# Side-chain swaps in a minibinder for an actinomycete DNA-binding protein

Target, a DNA-binding protein from Actinomycetes (possibly a single domain): MQGEHTIRLHHTGSRLHGTNDPADGESRLTLDLSVSGAIATGTWKERTAPTGYYRGAVYHGTIQLVVSPHARGMNGRWLGFGKNFIVNSGDWHLEWLEA

Starting minibinder, 84 residues: SEDDELLLSINGSDRDLYFRLNISFKEKAEMFGYDVELLKEFYVEIDGVLYKVEIYYDHDDDETVIVIYDVETGRAVKIIVIDN

Modelled complex:
């Protein structure tokens, strides 16, 4: 799904947190990260749209990201629970949108 | 130095940081524990706009799912669910 394209993160102390600021009827993905050097570690949570394919279900998990020196972003591995208690993991790449 | 700029920014900046994260329909469905199977994909042009259509079978709910992308933006513009 391509509906969560831009995530805005802001600092709160040593934490970095924010959301994709979804349009009406889209899912909201929230990241809450603790930063130490090049490593960001924390949680993701997605509140799916009540009228969408996932019917308002909420999913959550963990994520650890590392700053990618030459890839202009952060790469990491998420872990989460799906429906029916299925545990999955995968890779995320967050491309930095430098102004 | 641009690599150093991101490292410095995540460790302390007054500015918000913006990131793009791309997750396809298939990747998101699997992430949430859905067993979806791509059946067919094709392109269609309507009024000068190019769309990509992906048709999936949802094994969990016995449904057909049609995902339509605007090729220029890469965004899914419509998801249609058909009960089988």
């Amino acid at each position: 799904m391509q509906g969560e394209h831009t995530i805005r993160l802001h600092h709160t102390g040593s934490r970095l947190h924010g959301t994709n600021d979804p349009a009406d009827g889209e899912s909201r993905l929230t990241l809450d990260l603790s930063v130490s050097g090049a490593i960001a570690t924390g949680t993701w949570k997605e509140r799916t749209a009540p009228t969408g394919y996932y019917r308002g279900a909420v999913y959550h998990g963990t994520i650890q990201l590392v700053v990618s020196p030459h890839a202009r972003g952060m790469n990491g591995r998420w872990l989460g629970f799906g429906k029916n208690f299925i545990v999955n993991s995968g890779d995320w790449h967050l491309e930095w949108l430098e102004a | 130095s641009e690599d150093d700029e991101l490292l410095l920014s995540i460790n302390g900046s007054d500015r918000d940081l913006y990131f793009r994260l791309n997750i396809s329909f298939k990747e998101k469905a699997e992430m949430f524990g859905y067993d979806v199977e791509l059946l067919k994909e094709f392109y269609v042009e309507i009024d000068g706009v190019l769309y990509k259509v992906e048709i999936y079978y949802d094994h969990d709910d016995d449904e057909t799912v049609i995902v339509i992308y605007d090729v220029e933006t890469g965004r899914a513009v419509k998801i249609i669910v058909i009960d089988n």

The binder's first strand pairs with two target segments, His5 to Leu9 and Glu95 to Leu97. Its first helix rests on the target's Val67 and Trp96, and its second meets an aromatic patch that includes Trp44, Tyr53, Tyr54 and Trp92.

All structures and binding changes here are computed predictions, unconfirmed by measurement. Each round modifies the parent sequence, meaning the best design so far.

## Strands and second helix

Round 1. The G74H and R75S swaps seem to do little to predicted binding, and neither is kept. Binder His74 gains a backbone hydrogen bond with target Glu4, while Ser75 gives up the arginine's salt bridge to target Glu26. Gain and loss may cancel.

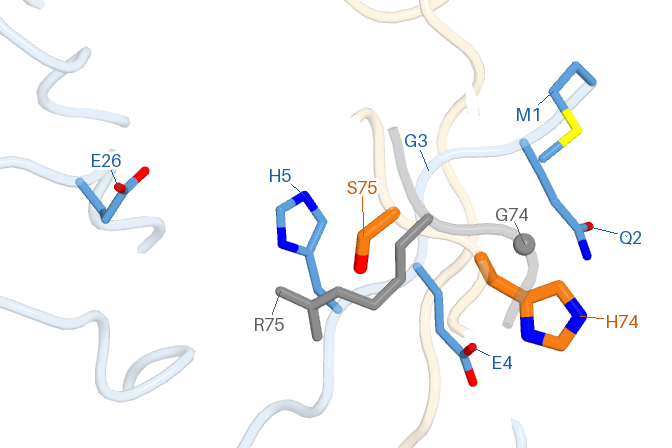
G74H and R75S near target Glu4 and Glu26, with old side chains gray, new ones orange and target residues blue. Throughout, dashed lines are the polar contacts of just the one model drawn; a bond that most other predictions lack is treated as absent in the text.

Round 2. Together, L21R and G33E push predicted binding upward, and both enter the parent sequence. In the binder's first strand, Arg21 extends the backbone pairing to target Gly3 and Glu4, lies against Trp92 and Leu94, and forms a salt bridge with Glu46. Binder Glu33 hydrogen-bonds to the target loop backbone from Gly82 to Ile86, which glycine only grazed. Either swap could supply the gain.

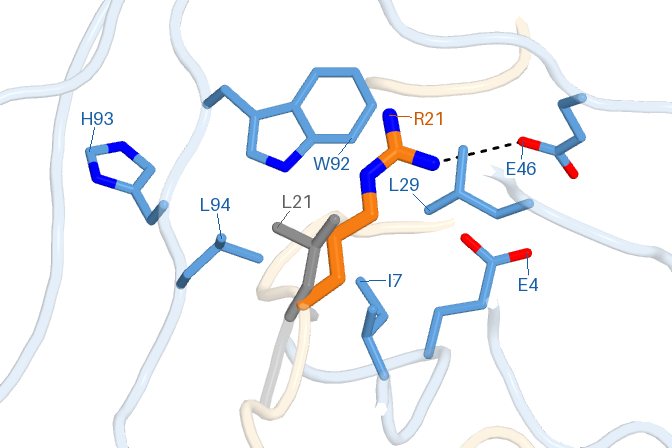
L21R among target Glu4, Glu46, Trp92 and Leu94.

Round 3. Should F19K and K28N be made, recognition is expected to deteriorate sharply. No reliable bound arrangement emerges. In the parent sequence, binder Phe19 sits among target Leu9, Met74, Leu94 and Trp96, where burying a charge would probably be costly. Binder Lys28 forms salt bridges with target Glu4 and Glu46 that asparagine cannot reproduce.

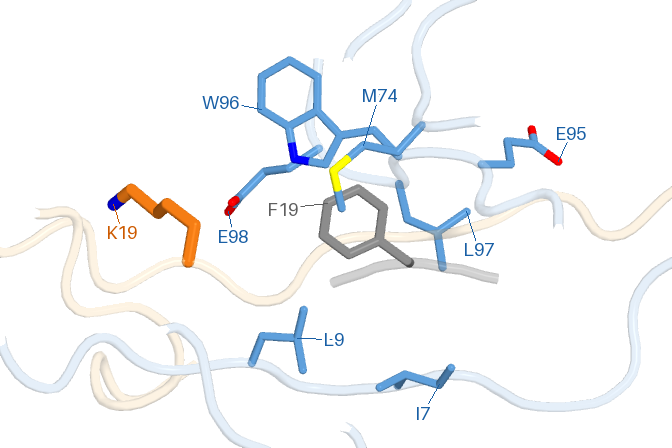
F19K, laid onto the earlier pose, near target Leu9, Met74 and Trp96.

Round 4. The pair E30I and Y34G merits attention because it greatly impairs modelled binding. Binder position 30 hardly reaches target Asn88 with either side chain. Glycine at binder position 34, however, removes a ring that lay against target Tyr53, Tyr54 and Lys83, making it the likelier cause.

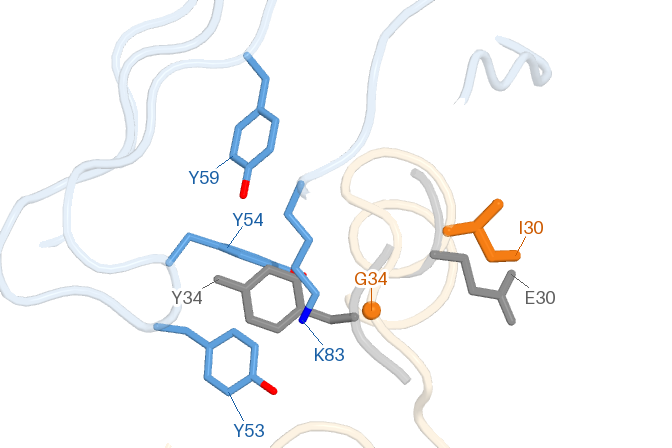
Y34G and E30I, with target Tyr53, Tyr54 and Lys83.

## First strand and its flanking helices

Round 5. The variant with N11G and F19H is compared with the parent sequence, and its predicted binding is much worse. Binder Gly11 lacks the asparagine's hydrogen bond to the backbone of target Gly37. His19 preserves strand pairing but loses target Leu9 and Met74, suggesting that a smaller, polar ring fills this hydrophobic pocket poorly. Binder Leu6 also loses target Val67 and Gly73.

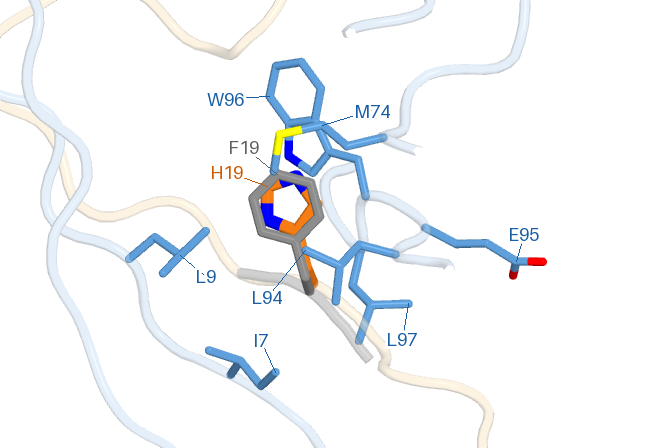
F19H near target Leu9, Met74, Leu94 and Trp96.

Round 6. F19Y with R20Q seems to hurt predicted binding considerably. Binder Tyr19 retains the phenylalanine's contacts and adds target Gly73, yet Leu6 again separates from target Val67 and Gly73. The extra hydroxyl may crowd the first helix. Binder Gln20 also forfeits the salt bridge to target Glu95, so the cause is not isolated.

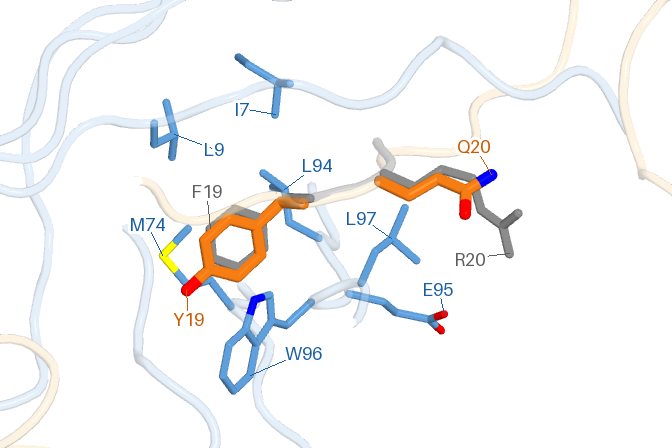
F19Y and R20Q beside target Met74, Glu95 and Leu97.

Round 7. In combination, K28F and E33G push predicted binding downward. In the binder's second helix, Phe28 touches target Glu46 and Tyr54 but cannot replace the lysine's salt bridges to Glu4 and Glu46. Binder Gly33 gives up the hydrogen bonds to the target's Gly82 loop. Both remove polar interactions, and this round cannot separate them.

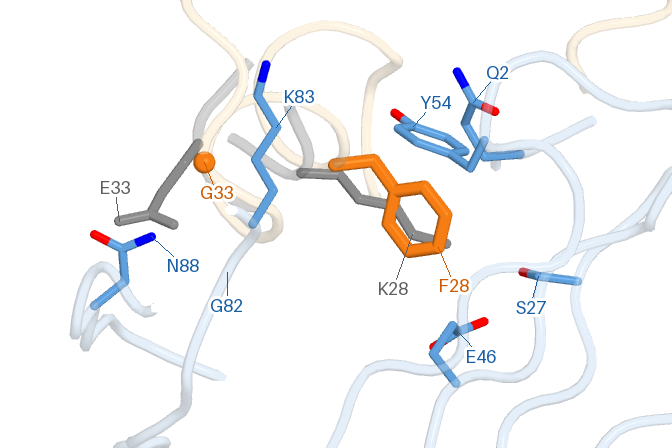
E33G and K28F with target Glu46, Tyr54, Gly82 and Lys83.

Round 8. If E5K and R21S are introduced, recognition is expected to fall steeply. Binder Lys5 stays on target Trp96 and gains a salt bridge with Glu98. Binder Ser21 hydrogen-bonds to target Trp92, but loses the Glu46 salt bridge, the Leu94 contact and part of the strand pairing. Serine is probably too short for a space that leucine and arginine both occupy.

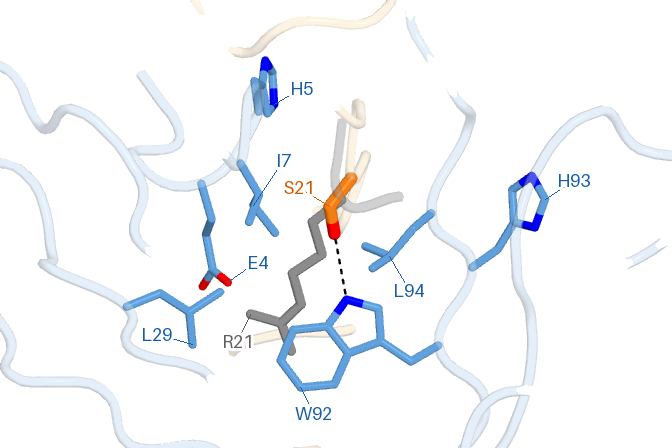
R21S among target His5, Trp92 and Leu94.

Round 9. D16H with Y18L is informative because it impairs modelled binding. Binder His16 trades a salt bridge with target Arg8 for a hydrogen bond to His10. Binder Leu18 keeps the backbone pairing with target Leu97 and still touches Arg8. Losing the charge pair or the aromatic ring beside that arginine could explain the decline.

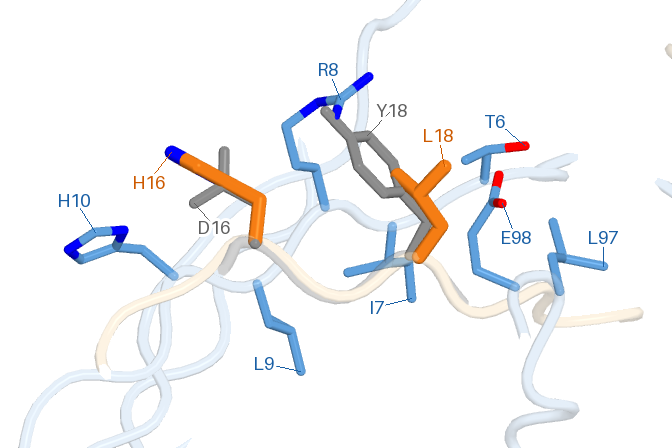
Y18L and D16H near target Arg8, His10 and Leu97.

## The target's amino terminus

Round 10. Set against the parent sequence, the variant with Y69W and G74H is predicted to bind better, and both swaps are carried forward. Binder Trp69 covers target Gly3 as well as Met1. His74, replacing a glycine that made little contact, lies against target Met1 and Glu4 and hydrogen-bonds to the backbones of Gln2 and Glu4. The larger rings may hold the target's terminus in place. G74H brought no net gain in round 1, but both its partner swap and its background differed.

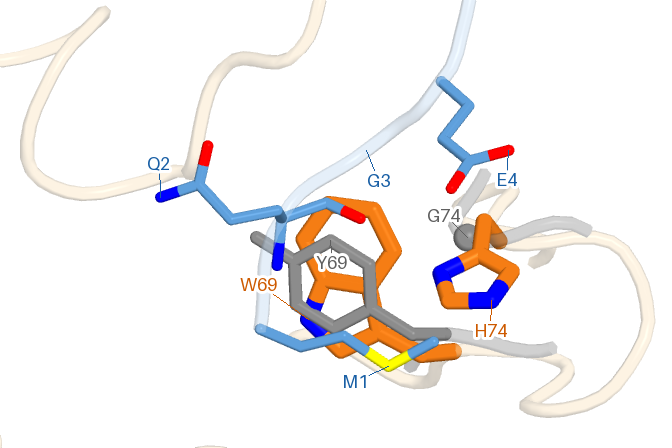
G74H and Y69W beside target Met1 to Glu4, with the old binder laid onto the new pose.

Round 11. N22Y and H59K seem to leave predicted binding about where it was, and are not retained. Binder Tyr22 settles against target Gln2 and Glu4 and hydrogen-bonds to Glu95, but neighboring Arg20 loses its salt bridge to Glu95, perhaps an even exchange. Binder position 59 has no persistent target contact in either form.

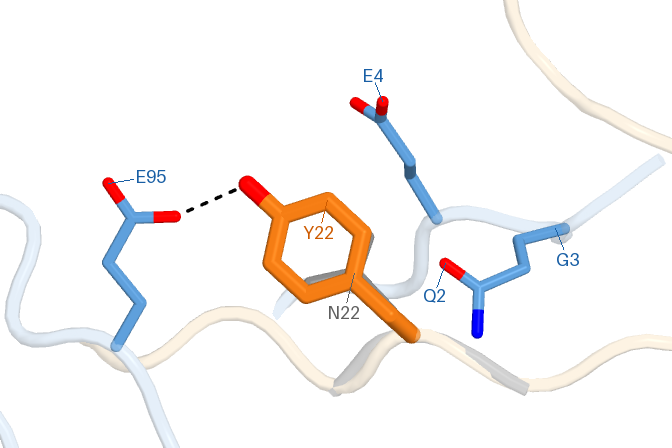
N22Y beside target Gln2, Glu4 and Glu95.

## Aromatic patch and strand pairing

Round 12. Jointly, S13N and A29V push predicted binding downward. In a binder loop, Asn13 loses the backbone hydrogen bond to target His11. In the second helix, Val29 touches target Tyr53 and Tyr54 but lacks the alanine's backbone hydrogen bond to Tyr54. The added contact apparently does not repay these losses.

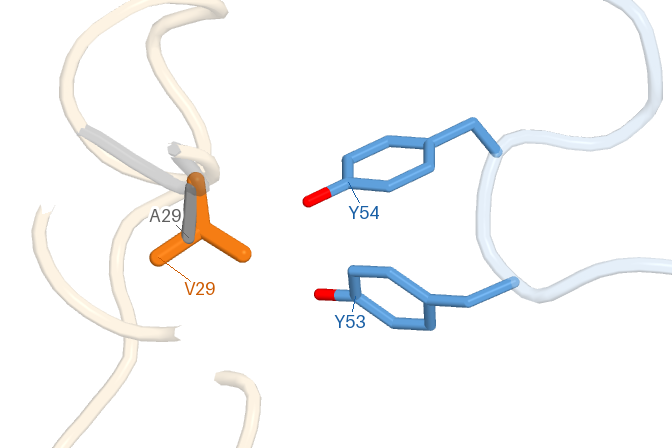
A29V beside target Tyr53 and Tyr54.

Round 13. Should L6F, L17V, I23G and S24N be combined, recognition is expected to deteriorate severely. The complex cannot be modelled reliably. In the parent sequence, binder Leu6 fits against target Val67, Gly73 and Trp96, Leu17 and Ile23 pair with target Leu9 and Gly3, and Ser24 contributes little contact. A bulky ring at 6 or a flexible glycine at 23 could be disruptive, but no swap can be singled out.

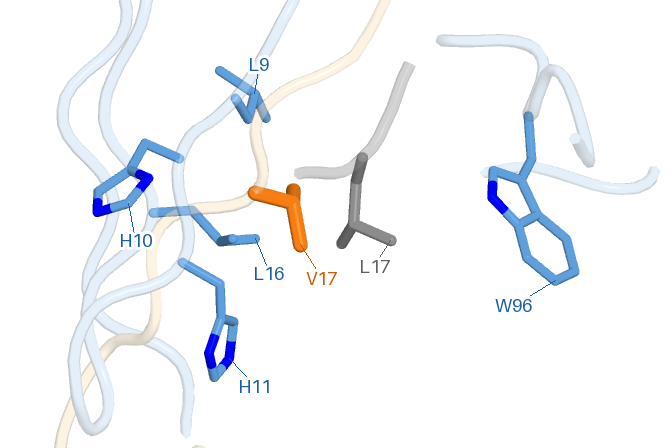
L17V, laid onto the earlier pose, near target Leu9 and Leu16.

Round 14. The pair I23N and V65Y deserves note because it strongly impairs modelled binding. Binder Asn23 loses the isoleucine's backbone hydrogen bonds to target Gln2 and Gly3, while Tyr65 touches target Tyr53 just as valine did. Asparagine favors strands less than isoleucine does, so this end of the pairing may fray.

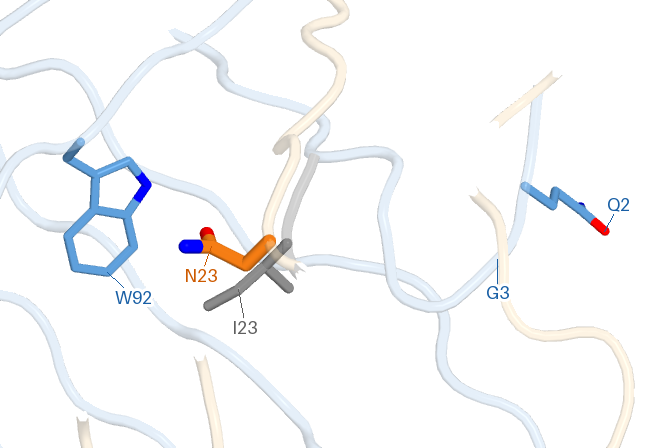
I23N with target Gln2, Gly3 and Trp92.

Round 15. The variant with F19H and M31L, weighed against the parent sequence, is predicted to bind far worse. No dependable pose is obtained. Histidine again replaces the binder's pocket-filling Phe19. Branched leucine may also fit poorly where the binder's flexible Met31 lies against target Trp44, Trp78 and Trp92, although its separate effect is unknown.

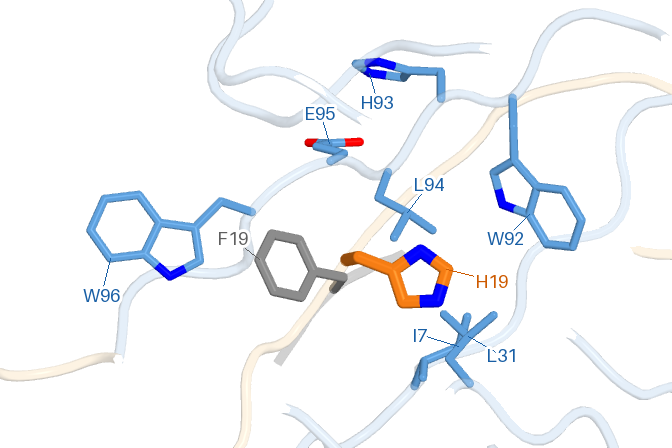
F19H, laid onto the earlier pose, near target Ile7, Leu94 and Trp96.

## Loops and first helix

Round 16. N22V with E33G seems to make little difference to predicted binding, so the parent sequence stands. Binder Val22 gains contact with target Gln2, while Gly33 loses the hydrogen bonds to the target's Gly82 loop. Unless valine compensates, Glu33 is dispensable here, which hints that L21R mattered more in round 2 and K28F more in round 7.

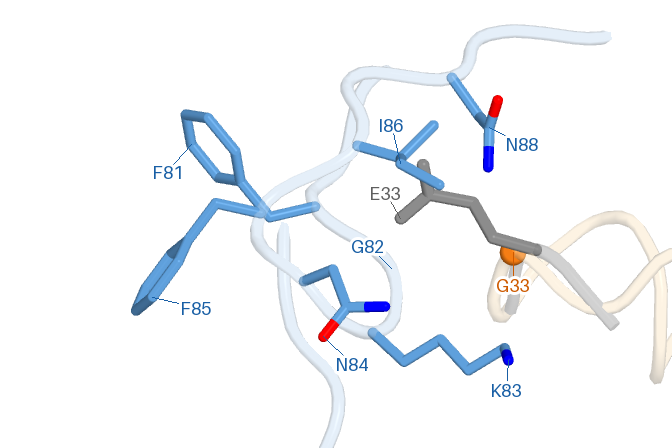
E33G beside the target loop from Gly82 to Ile86.

Round 17. Taken together, E2H, D3M, S9Q and L17V push predicted binding upward, and all are kept. In the first helix, binder His2 exchanges a salt bridge with target Arg72 for a hydrogen bond to Glu98, removing an acid from that glutamate's vicinity. Binder Met3 reaches target Val67 as well as Pro69, and Gln9 lies against target Trp96 and hydrogen-bonds to it. Binder Val17 keeps its pairing with target Leu9 but loses Leu16. Closer helix contact plausibly explains the gain, and L17V is evidently tolerated in this setting.

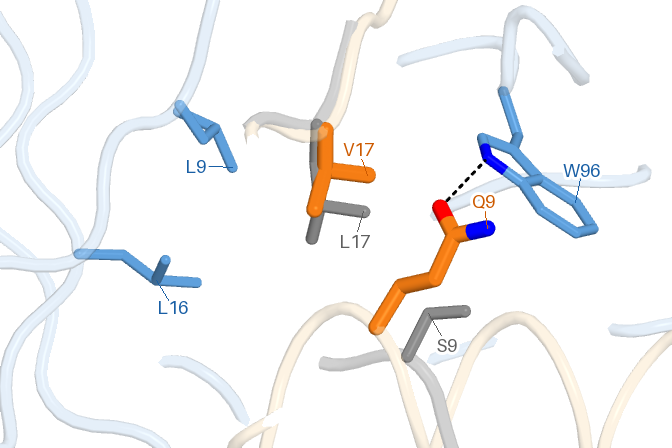
L17V and S9Q with target Leu9, Leu16 and Trp96.

## The complete interface

The best design carries E2H, D3M, S9Q, L17V, L21R, G33E, Y69W and G74H. It is predicted to bind far better than the starting design, with a confidently modelled interface.

Final sequence: SHMDELLLQINGSDRDVYFRRNISFKEKAEMFEYDVELLKEFYVEIDGVLYKVEIYYDHDDDETVIVIWDVETHRAVKIIVIDN

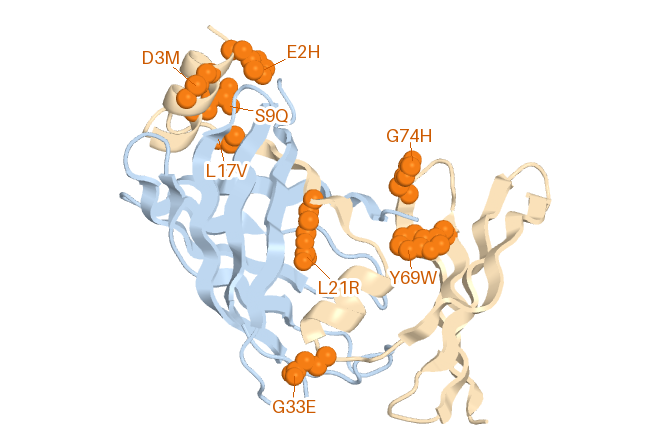
The final complex, with the target pale blue, the binder pale orange and side chains that differ from the start as orange spheres.

The predictions favor a binder strand that pairs with the target's backbone from position 17 to 23. Along it, they favor phenylalanine at 19 for the pocket around target Leu9, Met74 and Trp96, a long side chain at 21, preferably arginine to reach Glu46, and isoleucine at 23. Binder Asp16, Arg20 and Lys28 complement the charges of target Arg8, Glu95 and Glu46.

Around this strand, the favored binder places Met31, Phe32 and Tyr34 on the target's aromatic patch, beside a small Ala29. Its first helix offers hydrophobic Met3 and Leu6 to target Val67 and polar Gln9 to Trp96, while rings at 69 and 74 cover the target's amino terminus. Binder positions 22, 33 and 59 appear more permissive.

Because the swaps were made in groups, individual preferences remain inferences. The predictions argue most consistently against polar or charged replacements for binder Phe19. They also disfavor serine at 21, glycine or asparagine at 23, removing the positive charge at 28 and removing the ring at 34.